Interviewer: The target is the SWIM-type domain-containing protein from Thermoprotei archaeon.

Target sequence: MSGTTEEAIDYTKAYVELEHTLTVPQILSELGVDLSTRRIYRPLGDFMVYLNQRRFKVIELRRRYIECFVKGWTGEYRVIVDLKRLHYYCSCPHSRIRRALCKHVLLALELYCYLRQEIGDVAEFLREYLDRIVEW

Starting binder sequence: QSAELARKEKEIERFFSRELERLAEEIERTKDPEEEERLYREFASFLKQFIFIMKAFREALRQQ

Predicted starting complex, target first:
């Protein structure tokens, strides 16, 4: 059993709890982000679409670290978040070229909050990068 | 009581989760950019209401 064993986790339970809490949007609100702003609600709406359609697969989960694939419309994007080093990577053009904090990273953060039950590390990460959230 | 408030909180969470899921499904199906944008704004409105209500429930639970 390795870090990939969490790929076999029943996402139905995880998904249900994520829908009940929606931790990332609540953290953003507590950090003073106005969720009515288009650059915020567009990626959050996409985040919800992806959660609703279960467009994710967790590849590795460790303390302060998550790697997952997120299913886009025509392919998959690799997402890595290192909460200890405050570093993220997403293979989508939005993040790779523009360094945006994309909906795919937001989704990975939501999964991390649920699976690790550790909100503070994600709040610190979001405080650092919330200005990189953009609609496109 | 505290147990009753927690049950009510979960009932409200399920209600908003279903509404947010419905909007997410409509956003996915919509091809018209103007209708899509309207749906995103409606989603933002529901999300803000959800967050506001959840904060109220957590505050009520803390005071018990």
């Amino acid at each position: 059993m390795s870090g990939t064993t969490e790929e076999a986790i029943d996402y139905t339970k995880a998904y249900v709890e994520l829908e009940h809490t929606l931790t990332v949007p609540q953290i953003l609100s507590e950090l003073g982000v106005d969720l009515s702003t288009r650059r915020i609600y567009r990626p959050l709406g996409d985040f919800m679409v992806y959660l609703n359609q279960r467009r994710f697969k967790v590849i590795e989960l460790r303390r302060r670290y998550i790697e997952c694939f997120v299913k886009g419309w025509t392919g998959e994007y690799r997402v890595i978040v290192d909460l200890k080093r405050l570093h993220y990577y997403c293979s989508c053009p939005h993040s790779r070229i523009r360094r945006a904090l994309c909906k795919h990273v937001l989704l990975a953060l939501e999964l991390y909050c649920y699976l690790r039950q550790e909100i503070g590390d994600v709040a610190e990460f979001l405080r650092e990068y919330l200005d990189r959230i953009v609609e496109w | 009581q505290s147990a009753e408030l927690a049950r009510k909180e979960k009932e409200i969470e399920r209600f908003f989760s279903r509404e947010l899921e419905r909007l997410a499904e409509e956003i996915e199906r919509t091809k018209d950019p103007e209708e899509e944008e309207r749906l995103y704004r409606e989603f933002a409105s529901f999300l803000k209401q959800f967050i506001f209500i959840m904060k109220a429930f957590r505050e009520a639970l803390r005071q018990q």

All structures and binding effects discussed here come from computer models; none has been measured in an experiment.

The first variant combines E37K + A44G in the binder's second helix. What do the predictions say?

Designer: It is predicted to be very harmful. In the parent sequence, the binder's Glu37 forms salt bridges with the target's Arg38 and Arg42 and a hydrogen bond with Tyr41, while Ala44 rests against Tyr41. With both mutations, the model no longer places the binder confidently. Lysine puts positive charge where the target is already positive, a likely problem, though A44G could contribute. The parent sequence stays.

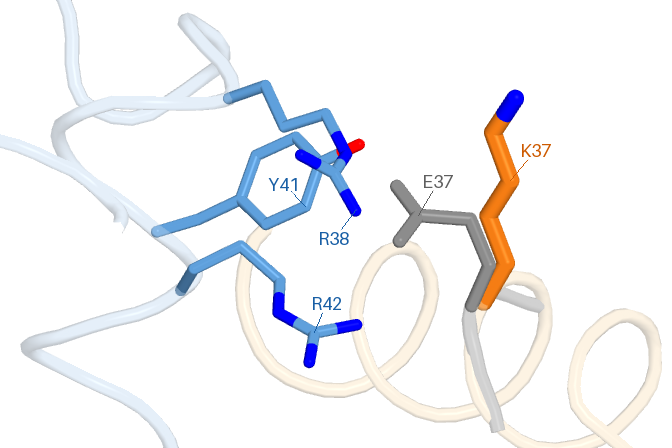
Close-up of E37K laid onto the earlier design's pose, with the old side chain gray, the new one orange, and the target's Arg38, Tyr41 and Arg42 blue. The close-ups each come from a single predicted structure, whose polar contacts are dashed; some don't hold up in repeat predictions, and the text doesn't count them.

Interviewer: Next is E28Q + Y40R, one mutation in each helix. How does that pair do?

Designer: This variant is a poorer predicted binder, so it is not kept. Gln28 hydrogen-bonds to the target's Gln53 and touches Trp73, but loses Glu28's contact with Val49. At position 40, tyrosine lies across Tyr41, Arg42, Gly45 and Asp46. Arginine gains a salt bridge with Asp46 but sits close to Arg42, and that like charge may be part of the cost. The two effects aren't separated.

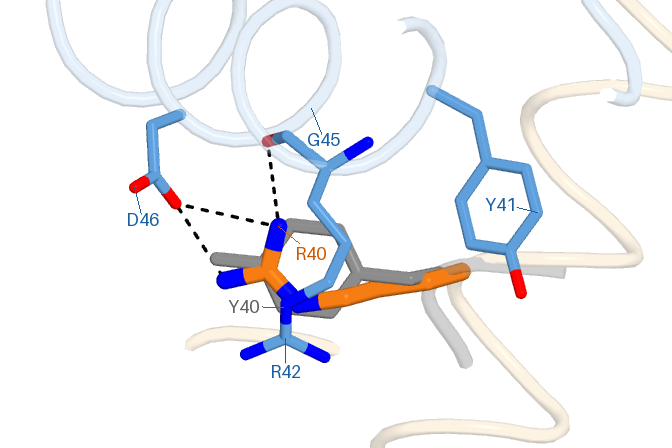
Close-up of Y40R, with the target's Tyr41, Arg42, Gly45 and Asp46 drawn.

Interviewer: What about E36D, on the second helix?

Designer: It is predicted to be harmless, with binding about the same. Glu36 forms a salt bridge with the target's Arg42, and Asp36 still does. Keeping the negative charge probably matters more here than the side chain's length. With no predicted gain, the parent sequence is unchanged.

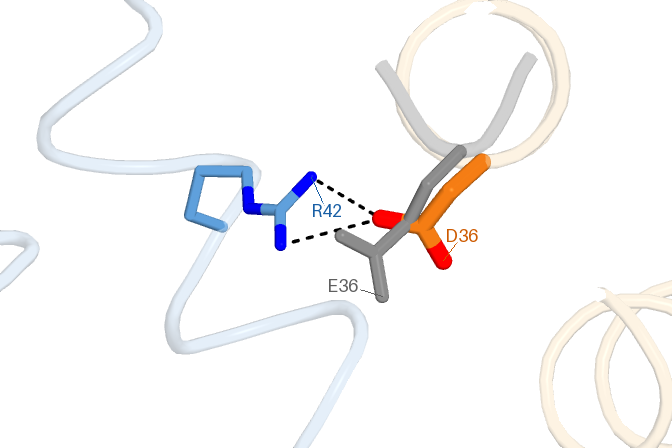
Close-up of E36D beside the target's Arg42.

Interviewer: Y40K + F43M comes next, both on the second helix. What happens?

Designer: Predicted binding is diminished severely, and the model loses its confident placement of the binder. Tyr40 had covered Tyr41, Arg42, Gly45 and Asp46 on the target, with a hydrogen bond to Asp46; Phe43 had touched Leu44, Gly45 and Met48. Lysine gives up tyrosine's aromatic ring and adds positive charge near Arg42, which may hurt. This pair alone can't show how much F43M matters. Neither mutation is kept.

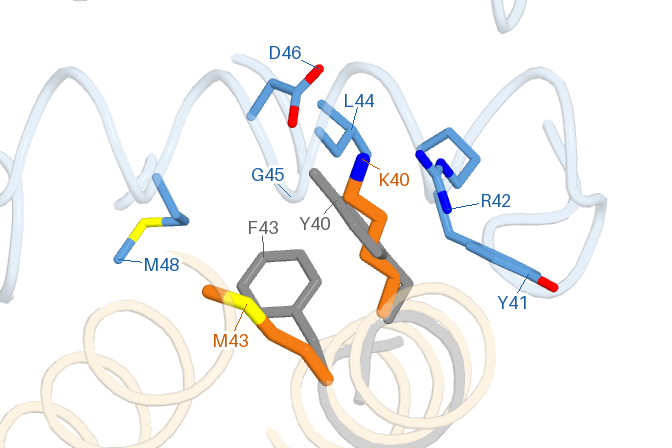
Close-up of Y40K + F43M laid onto the earlier design's pose, with the target's Tyr41, Arg42, Leu44, Gly45, Asp46 and Met48 drawn.

Interviewer: Now E21S on the first helix, together with F50Y on the second?

Designer: That variant is predicted to bind better, and both mutations enter the parent sequence. Glu21 had sat near the target's Glu19, two negative charges together. Ser21 instead hydrogen-bonds to Asn52 through both its backbone and its side chain. Tyr50 trades Phe50's contact with Leu22 for hydrogen bonds to Gln26 and the backbone of His20. Relief of the charge clash is a plausible contributor, but the pair doesn't reveal each mutation's share.

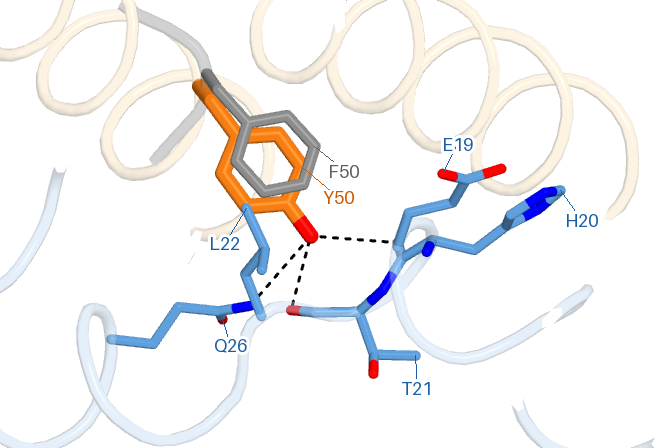
Close-up of F50Y, with the target's Glu19, His20, Thr21, Leu22 and Gln26 drawn.

Interviewer: On that new parent sequence, what does A24M + E37Q do?

Designer: It is predicted to be very harmful, again without a confident placement. Ala24 is a small residue against the target's Met48 and Val49, and methionine is much bulkier. Glu37 holds Arg38 and Arg42 by salt bridges; glutamine is polar but uncharged, so it can't replace them. Either change could be responsible, and the parent sequence stands.

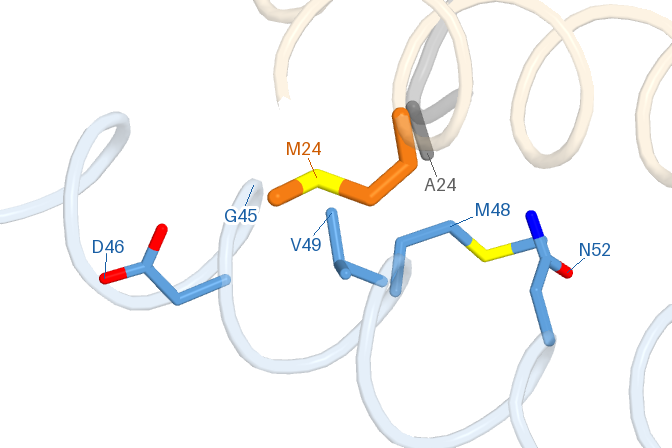
Close-up of A24M laid onto the earlier design's pose, with the target's Gly45, Asp46, Met48, Val49 and Asn52 drawn.

Interviewer: And E28Y + E37A, again one mutation per helix?

Designer: This one is a much poorer predicted binder and is set aside. Tyr28 reaches the target's Val49 and Trp73, replacing Glu28's contact with Val49 and hydrogen bond to Gln53. Ala37 makes no steady contact, so the salt bridges to Arg38 and Arg42 disappear. Glu36 also loses its salt bridge with Arg42. Missing negative charge beside two arginines is a likely reason, though the pair leaves Tyr28's own effect open.

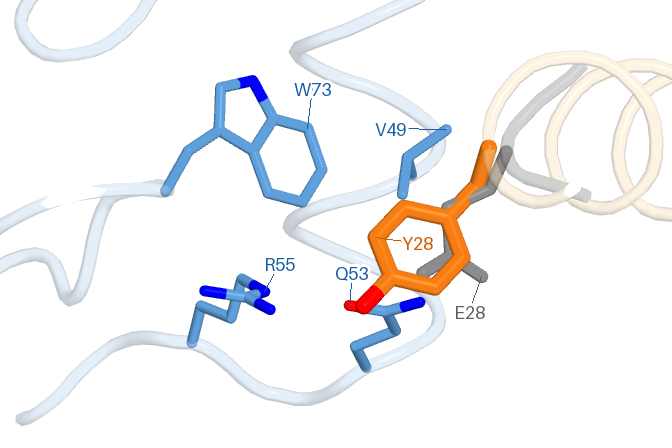
Close-up of E28Y, with the target's Val49, Gln53, Arg55 and Trp73 drawn.

Interviewer: How does L47R + Y50P turn out, with both mutations in helix 2?

Designer: Predicted binding drops sharply, and no dependable pose emerges. Leu47 had nestled against the target's Pro25 and Leu35, a greasy setting that suits arginine's charge poorly. Tyr50 had hydrogen-bonded to Gln26 and the backbone of His20. Proline tends to disrupt a helix, so either mutation could plausibly do the damage. The parent sequence keeps Leu47 and Tyr50.

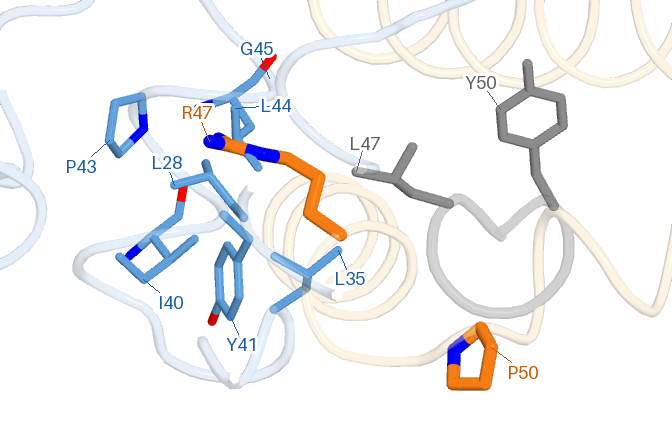
Close-up of L47R + Y50P laid onto the earlier design's pose, with the target's Leu28, Leu35, Ile40, Tyr41, Pro43, Leu44 and Gly45 drawn.

Interviewer: Here E28Y is made on its own. What is its effect?

Designer: Alone, it is predicted to boost binding, and it joins the parent sequence. Tyr28 touches the target's Val49, Gln53 and Trp73, whereas Glu28 had touched only Val49 and hydrogen-bonded to Gln53. An aromatic ring probably suits the surface around Trp73 better than a charged carboxylate. The result also points to E37A as the harmful part of the earlier E28Y + E37A pair.

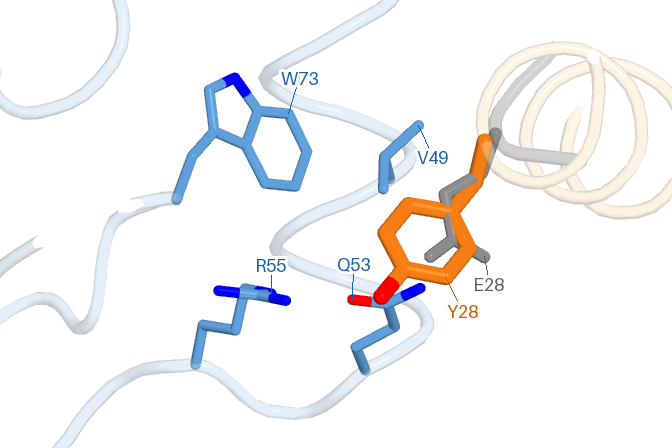
Close-up of E28Y, with the target's Val49, Gln53, Arg55 and Trp73 drawn.

Interviewer: What follows from K10R + R41K, which swaps one positive residue for another in each helix?

Designer: Little changes: the variant is predicted to be harmless. Neither Lys10 nor Arg10 makes a steady contact with the target. At position 41, arginine and lysine both lie against the target's Tyr41. Preserved charge and a preserved contact fit the flat result, and the parent sequence remains as it was.

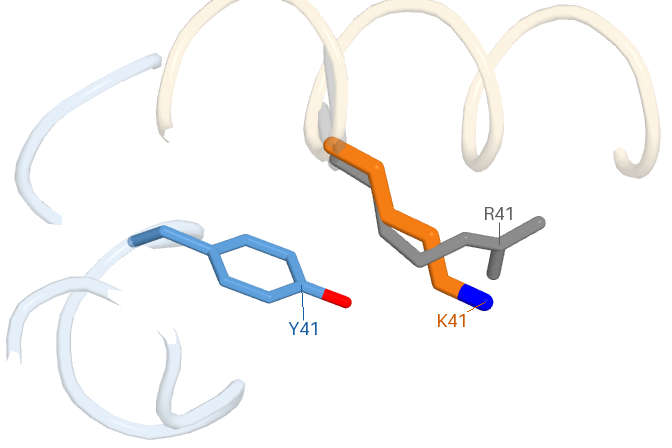
Close-up of R41K beside the target's Tyr41.

Interviewer: Then S17T + Y50W?

Designer: Binding is predicted to stay about level, so this pair isn't adopted. Ser17 loses its hydrogen bond to the backbone of the target's Glu19, while Thr17 touches Leu22 instead. Trp50 gives up Tyr50's hydrogen bond to Gln26 but contacts both Leu22 and Gln26. New nonpolar contact may offset the lost polar contacts, though the two mutations could also have opposing effects.

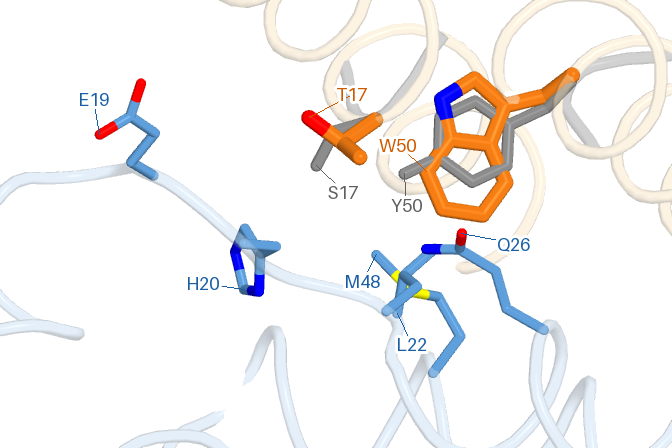
Close-up of S17T + Y50W, with the target's Glu19, His20, Leu22, Gln26 and Met48 drawn.

Interviewer: What about S21E + Y40N?

Designer: It is predicted to bind far worse, with the binder's placement no longer certain. Ser21 had hydrogen-bonded to the target's Asn52, and glutamate restores negative charge in the neighborhood of Glu19. Tyr40 had spread over Tyr41, Arg42, Gly45 and Asp46; asparagine is smaller and has no aromatic ring. Both losses are plausible causes, and neither is isolated. The parent sequence retains Ser21 and Tyr40.

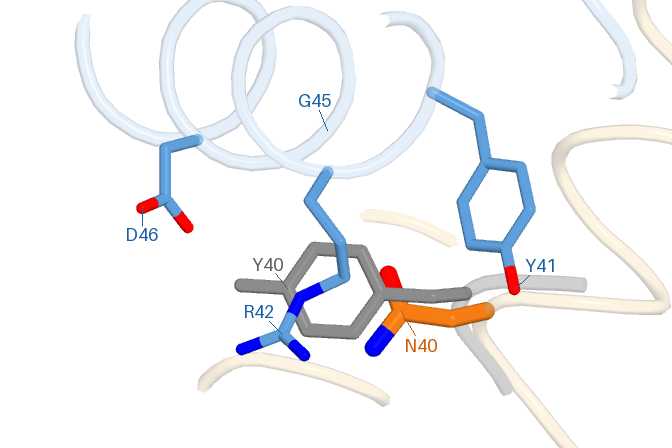
Close-up of Y40N, with the target's Tyr41, Arg42, Gly45 and Asp46 drawn.

Interviewer: R14M + S21V changes two positions on helix 1. How does it compare?

Designer: The pair is predicted to be harmful, and it goes no further. Met14 still touches the target's His20, as Arg14 did. Val21 keeps the backbone hydrogen bond to Asn52 but lacks the hydroxyl that gave serine a second one. That lost polar contact may matter, although R14M also removes a positive charge and can't be excluded.

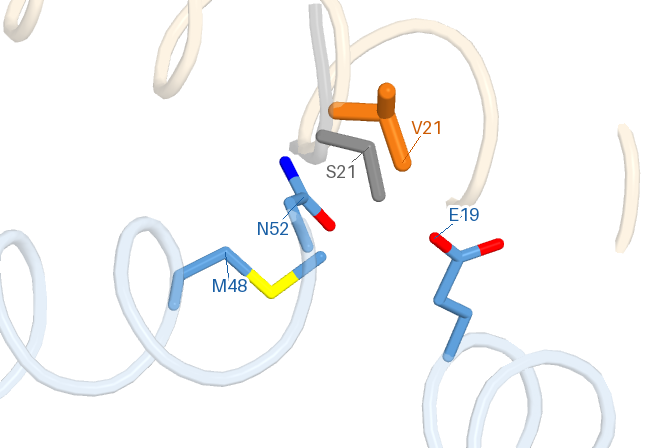
Close-up of S21V, with the target's Glu19, Met48 and Asn52 drawn.

Interviewer: Next, F43M + I51A, two changes on helix 2?

Designer: This variant is a better predicted binder, and both mutations are carried into the parent sequence. Yet the direct contacts shrink: Met43 touches only the target's Met48, without Phe43's reach to Leu44 and Gly45, and Ala51 keeps Gln26 but loses Pro25 and Ser29. Elsewhere, the binder's Leu20 gains Met48 and Ile27 gains Val49. The contacts don't clearly explain the improvement, nor do they divide it between the mutations.

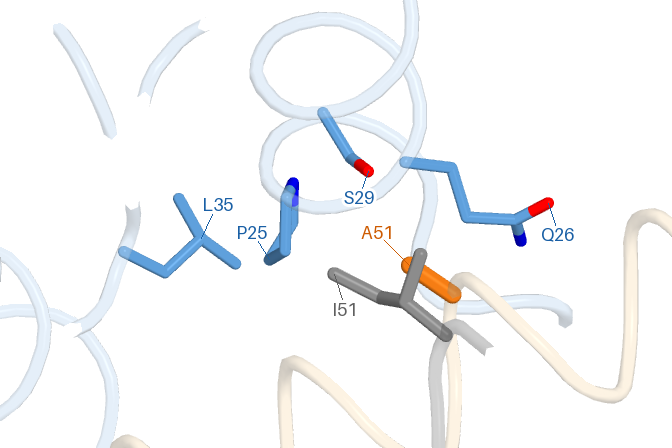
Close-up of I51A, with the target's Pro25, Gln26, Ser29 and Leu35 drawn.

Interviewer: E37D shortens an acidic side chain. What does it do?

Designer: It is predicted to be harmless, with no gain to carry forward. Asp37 keeps the salt bridges with the target's Arg38 and Arg42, as well as the hydrogen bond and contact with Tyr41. The retained negative charge probably explains why the shorter side chain is tolerated.

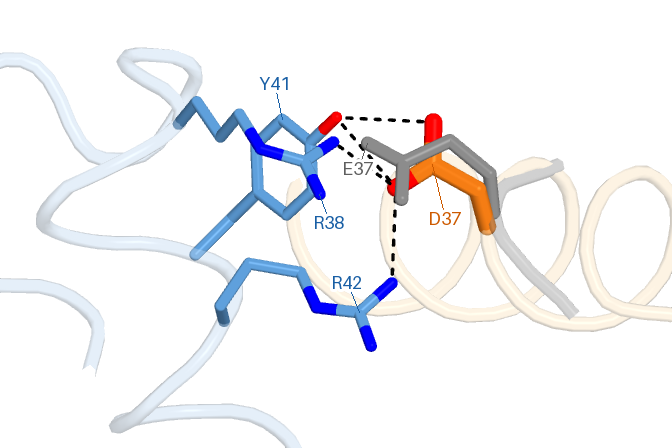
Close-up of E37D, with the target's Arg38, Tyr41 and Arg42 drawn.

Interviewer: And E37D + S45E?

Designer: Again, predicted binding is essentially unchanged. Asp37 preserves the same contacts as Glu37. Glu45 adds a hydrogen bond to the target's Ser36, where Ser45 had no steady contact, but this brings no predicted benefit. An extra polar contact needn't help overall. The parent sequence keeps Glu37 and Ser45.

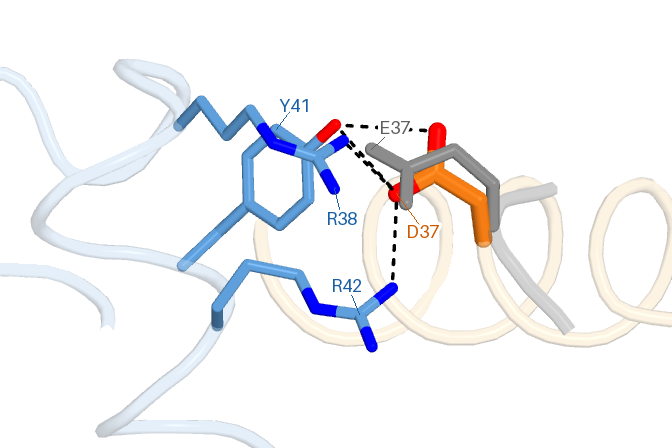
Close-up of E37D, with the target's Arg38, Tyr41 and Arg42 drawn.

Interviewer: What does R41K do by itself?

Designer: The mutation is predicted to be neutral. Lys41 stays against the target's Tyr41, just as Arg41 does, so either long, positively charged side chain appears to serve. Arg41 remains in the parent sequence.

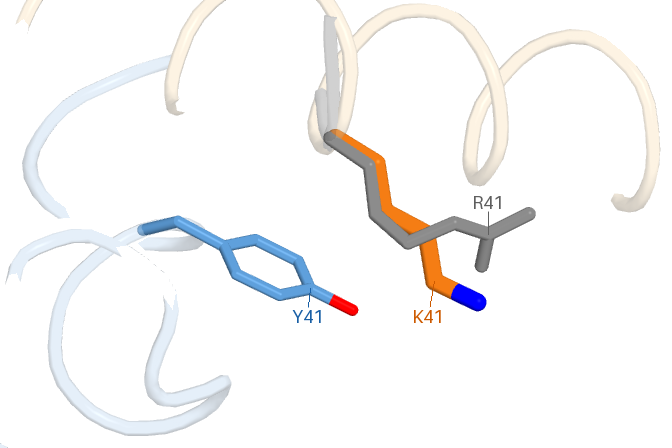
Close-up of R41K beside the target's Tyr41.

Interviewer: How about A24V + K48R?

Designer: Together they are predicted to diminish binding greatly, so neither is retained. Val24 actually touches more of the target, adding Met48 to Val49 and Asn52. Arg48 still meets Leu35 but loses Lys48's salt bridge with Asp34 and hydrogen bond to Ser36. Those lost polar contacts may be costly, but extra bulk at position 24 could also be to blame.

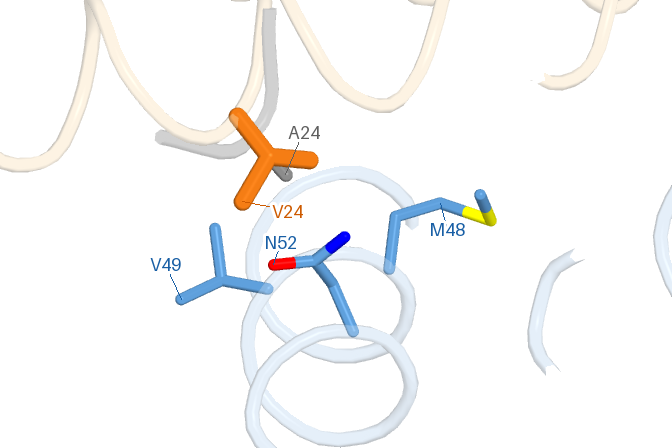
Close-up of A24V, with the target's Met48, Val49 and Asn52 drawn.

Interviewer: K10R + R41K is made on the current parent sequence. What is the result?

Designer: It is predicted to make no real difference. Lys10 now has a salt bridge with the target's Glu19, which Arg10 doesn't keep, while Lys41 maintains the contact with Tyr41. The Glu19 bridge therefore seems to contribute little to predicted binding. The parent sequence is unchanged.

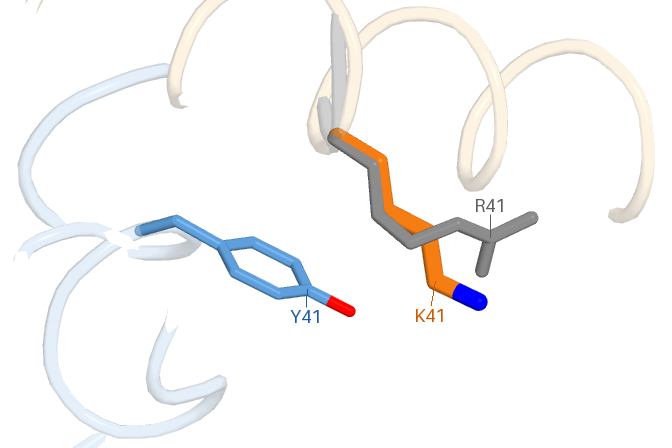
Close-up of R41K beside the target's Tyr41.

Interviewer: Which sequence finishes as the best, and how does it differ from the start?

Designer: The parent sequence carrying E21S, E28Y, F43M, I51A and F50Y is the best overall. It is predicted to bind far better than the starting design, with a confidently modelled interface.

Final binder sequence: QSAELARKEKEIERFFSRELSRLAEEIYRTKDPEEEERLYREMASFLKQYAFIMKAFREALRQQ

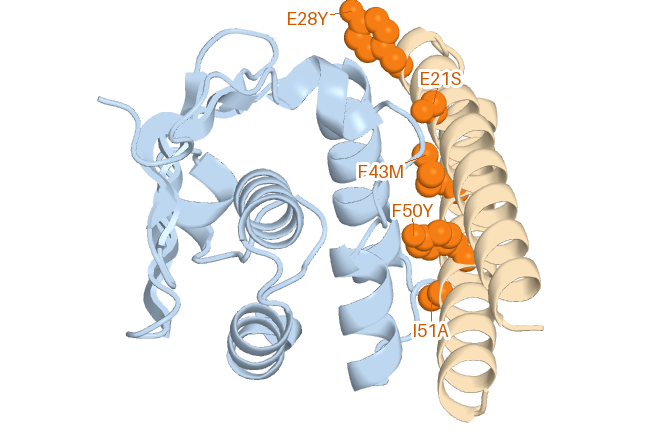
The whole final complex, with the target pale blue, the binder pale orange, and the side chains that differ from the start shown as orange spheres.

Interviewer: What, then, does this target want from a binder?

Designer: The predictions favor negative charge facing the target's Arg38 and Arg42. Position 37 is the clearest case: aspartate is tolerated, whereas every variant with lysine, glutamine or alanine there fares much worse, and the alanine comparison points most directly to that position. At position 36, glutamate and aspartate both serve.

Tyrosine is favored at position 40, where it covers Tyr41, Arg42, Gly45 and Asp46. Arginine, lysine and asparagine all appear in poorer predicted binders, though always beside another mutation. Position 28 also favors tyrosine, near Val49, Gln53 and Trp73, and that gain is seen with the mutation alone.

Position 21 seems to want a small polar residue such as serine beside Asn52; glutamate risks repulsion from Glu19, and valine gives up a hydrogen bond. At position 50, tyrosine looks suitable and tryptophan tolerable, while proline is a risk within the helix. These readings come from paired mutations, so they are tentative.

Along the nonpolar stretch, keep leucine at 47 against Pro25, Leu44 and Met48, and alanine at 24 near Val49 and Asn52. Larger residues at 24, and arginine at 47, occur only in much poorer predicted binders, again in pairs. Methionine at 43 and alanine at 51 work well together, for reasons the contacts leave unclear.

Lysine at 48 is worth keeping for Asp34 and Ser36, though its importance isn't isolated. Position 41 accepts either arginine or lysine against Tyr41. Above all, avoid placing positive charge near the target's arginines or negative charge near Glu19, and don't assume that more contacts mean better predicted binding.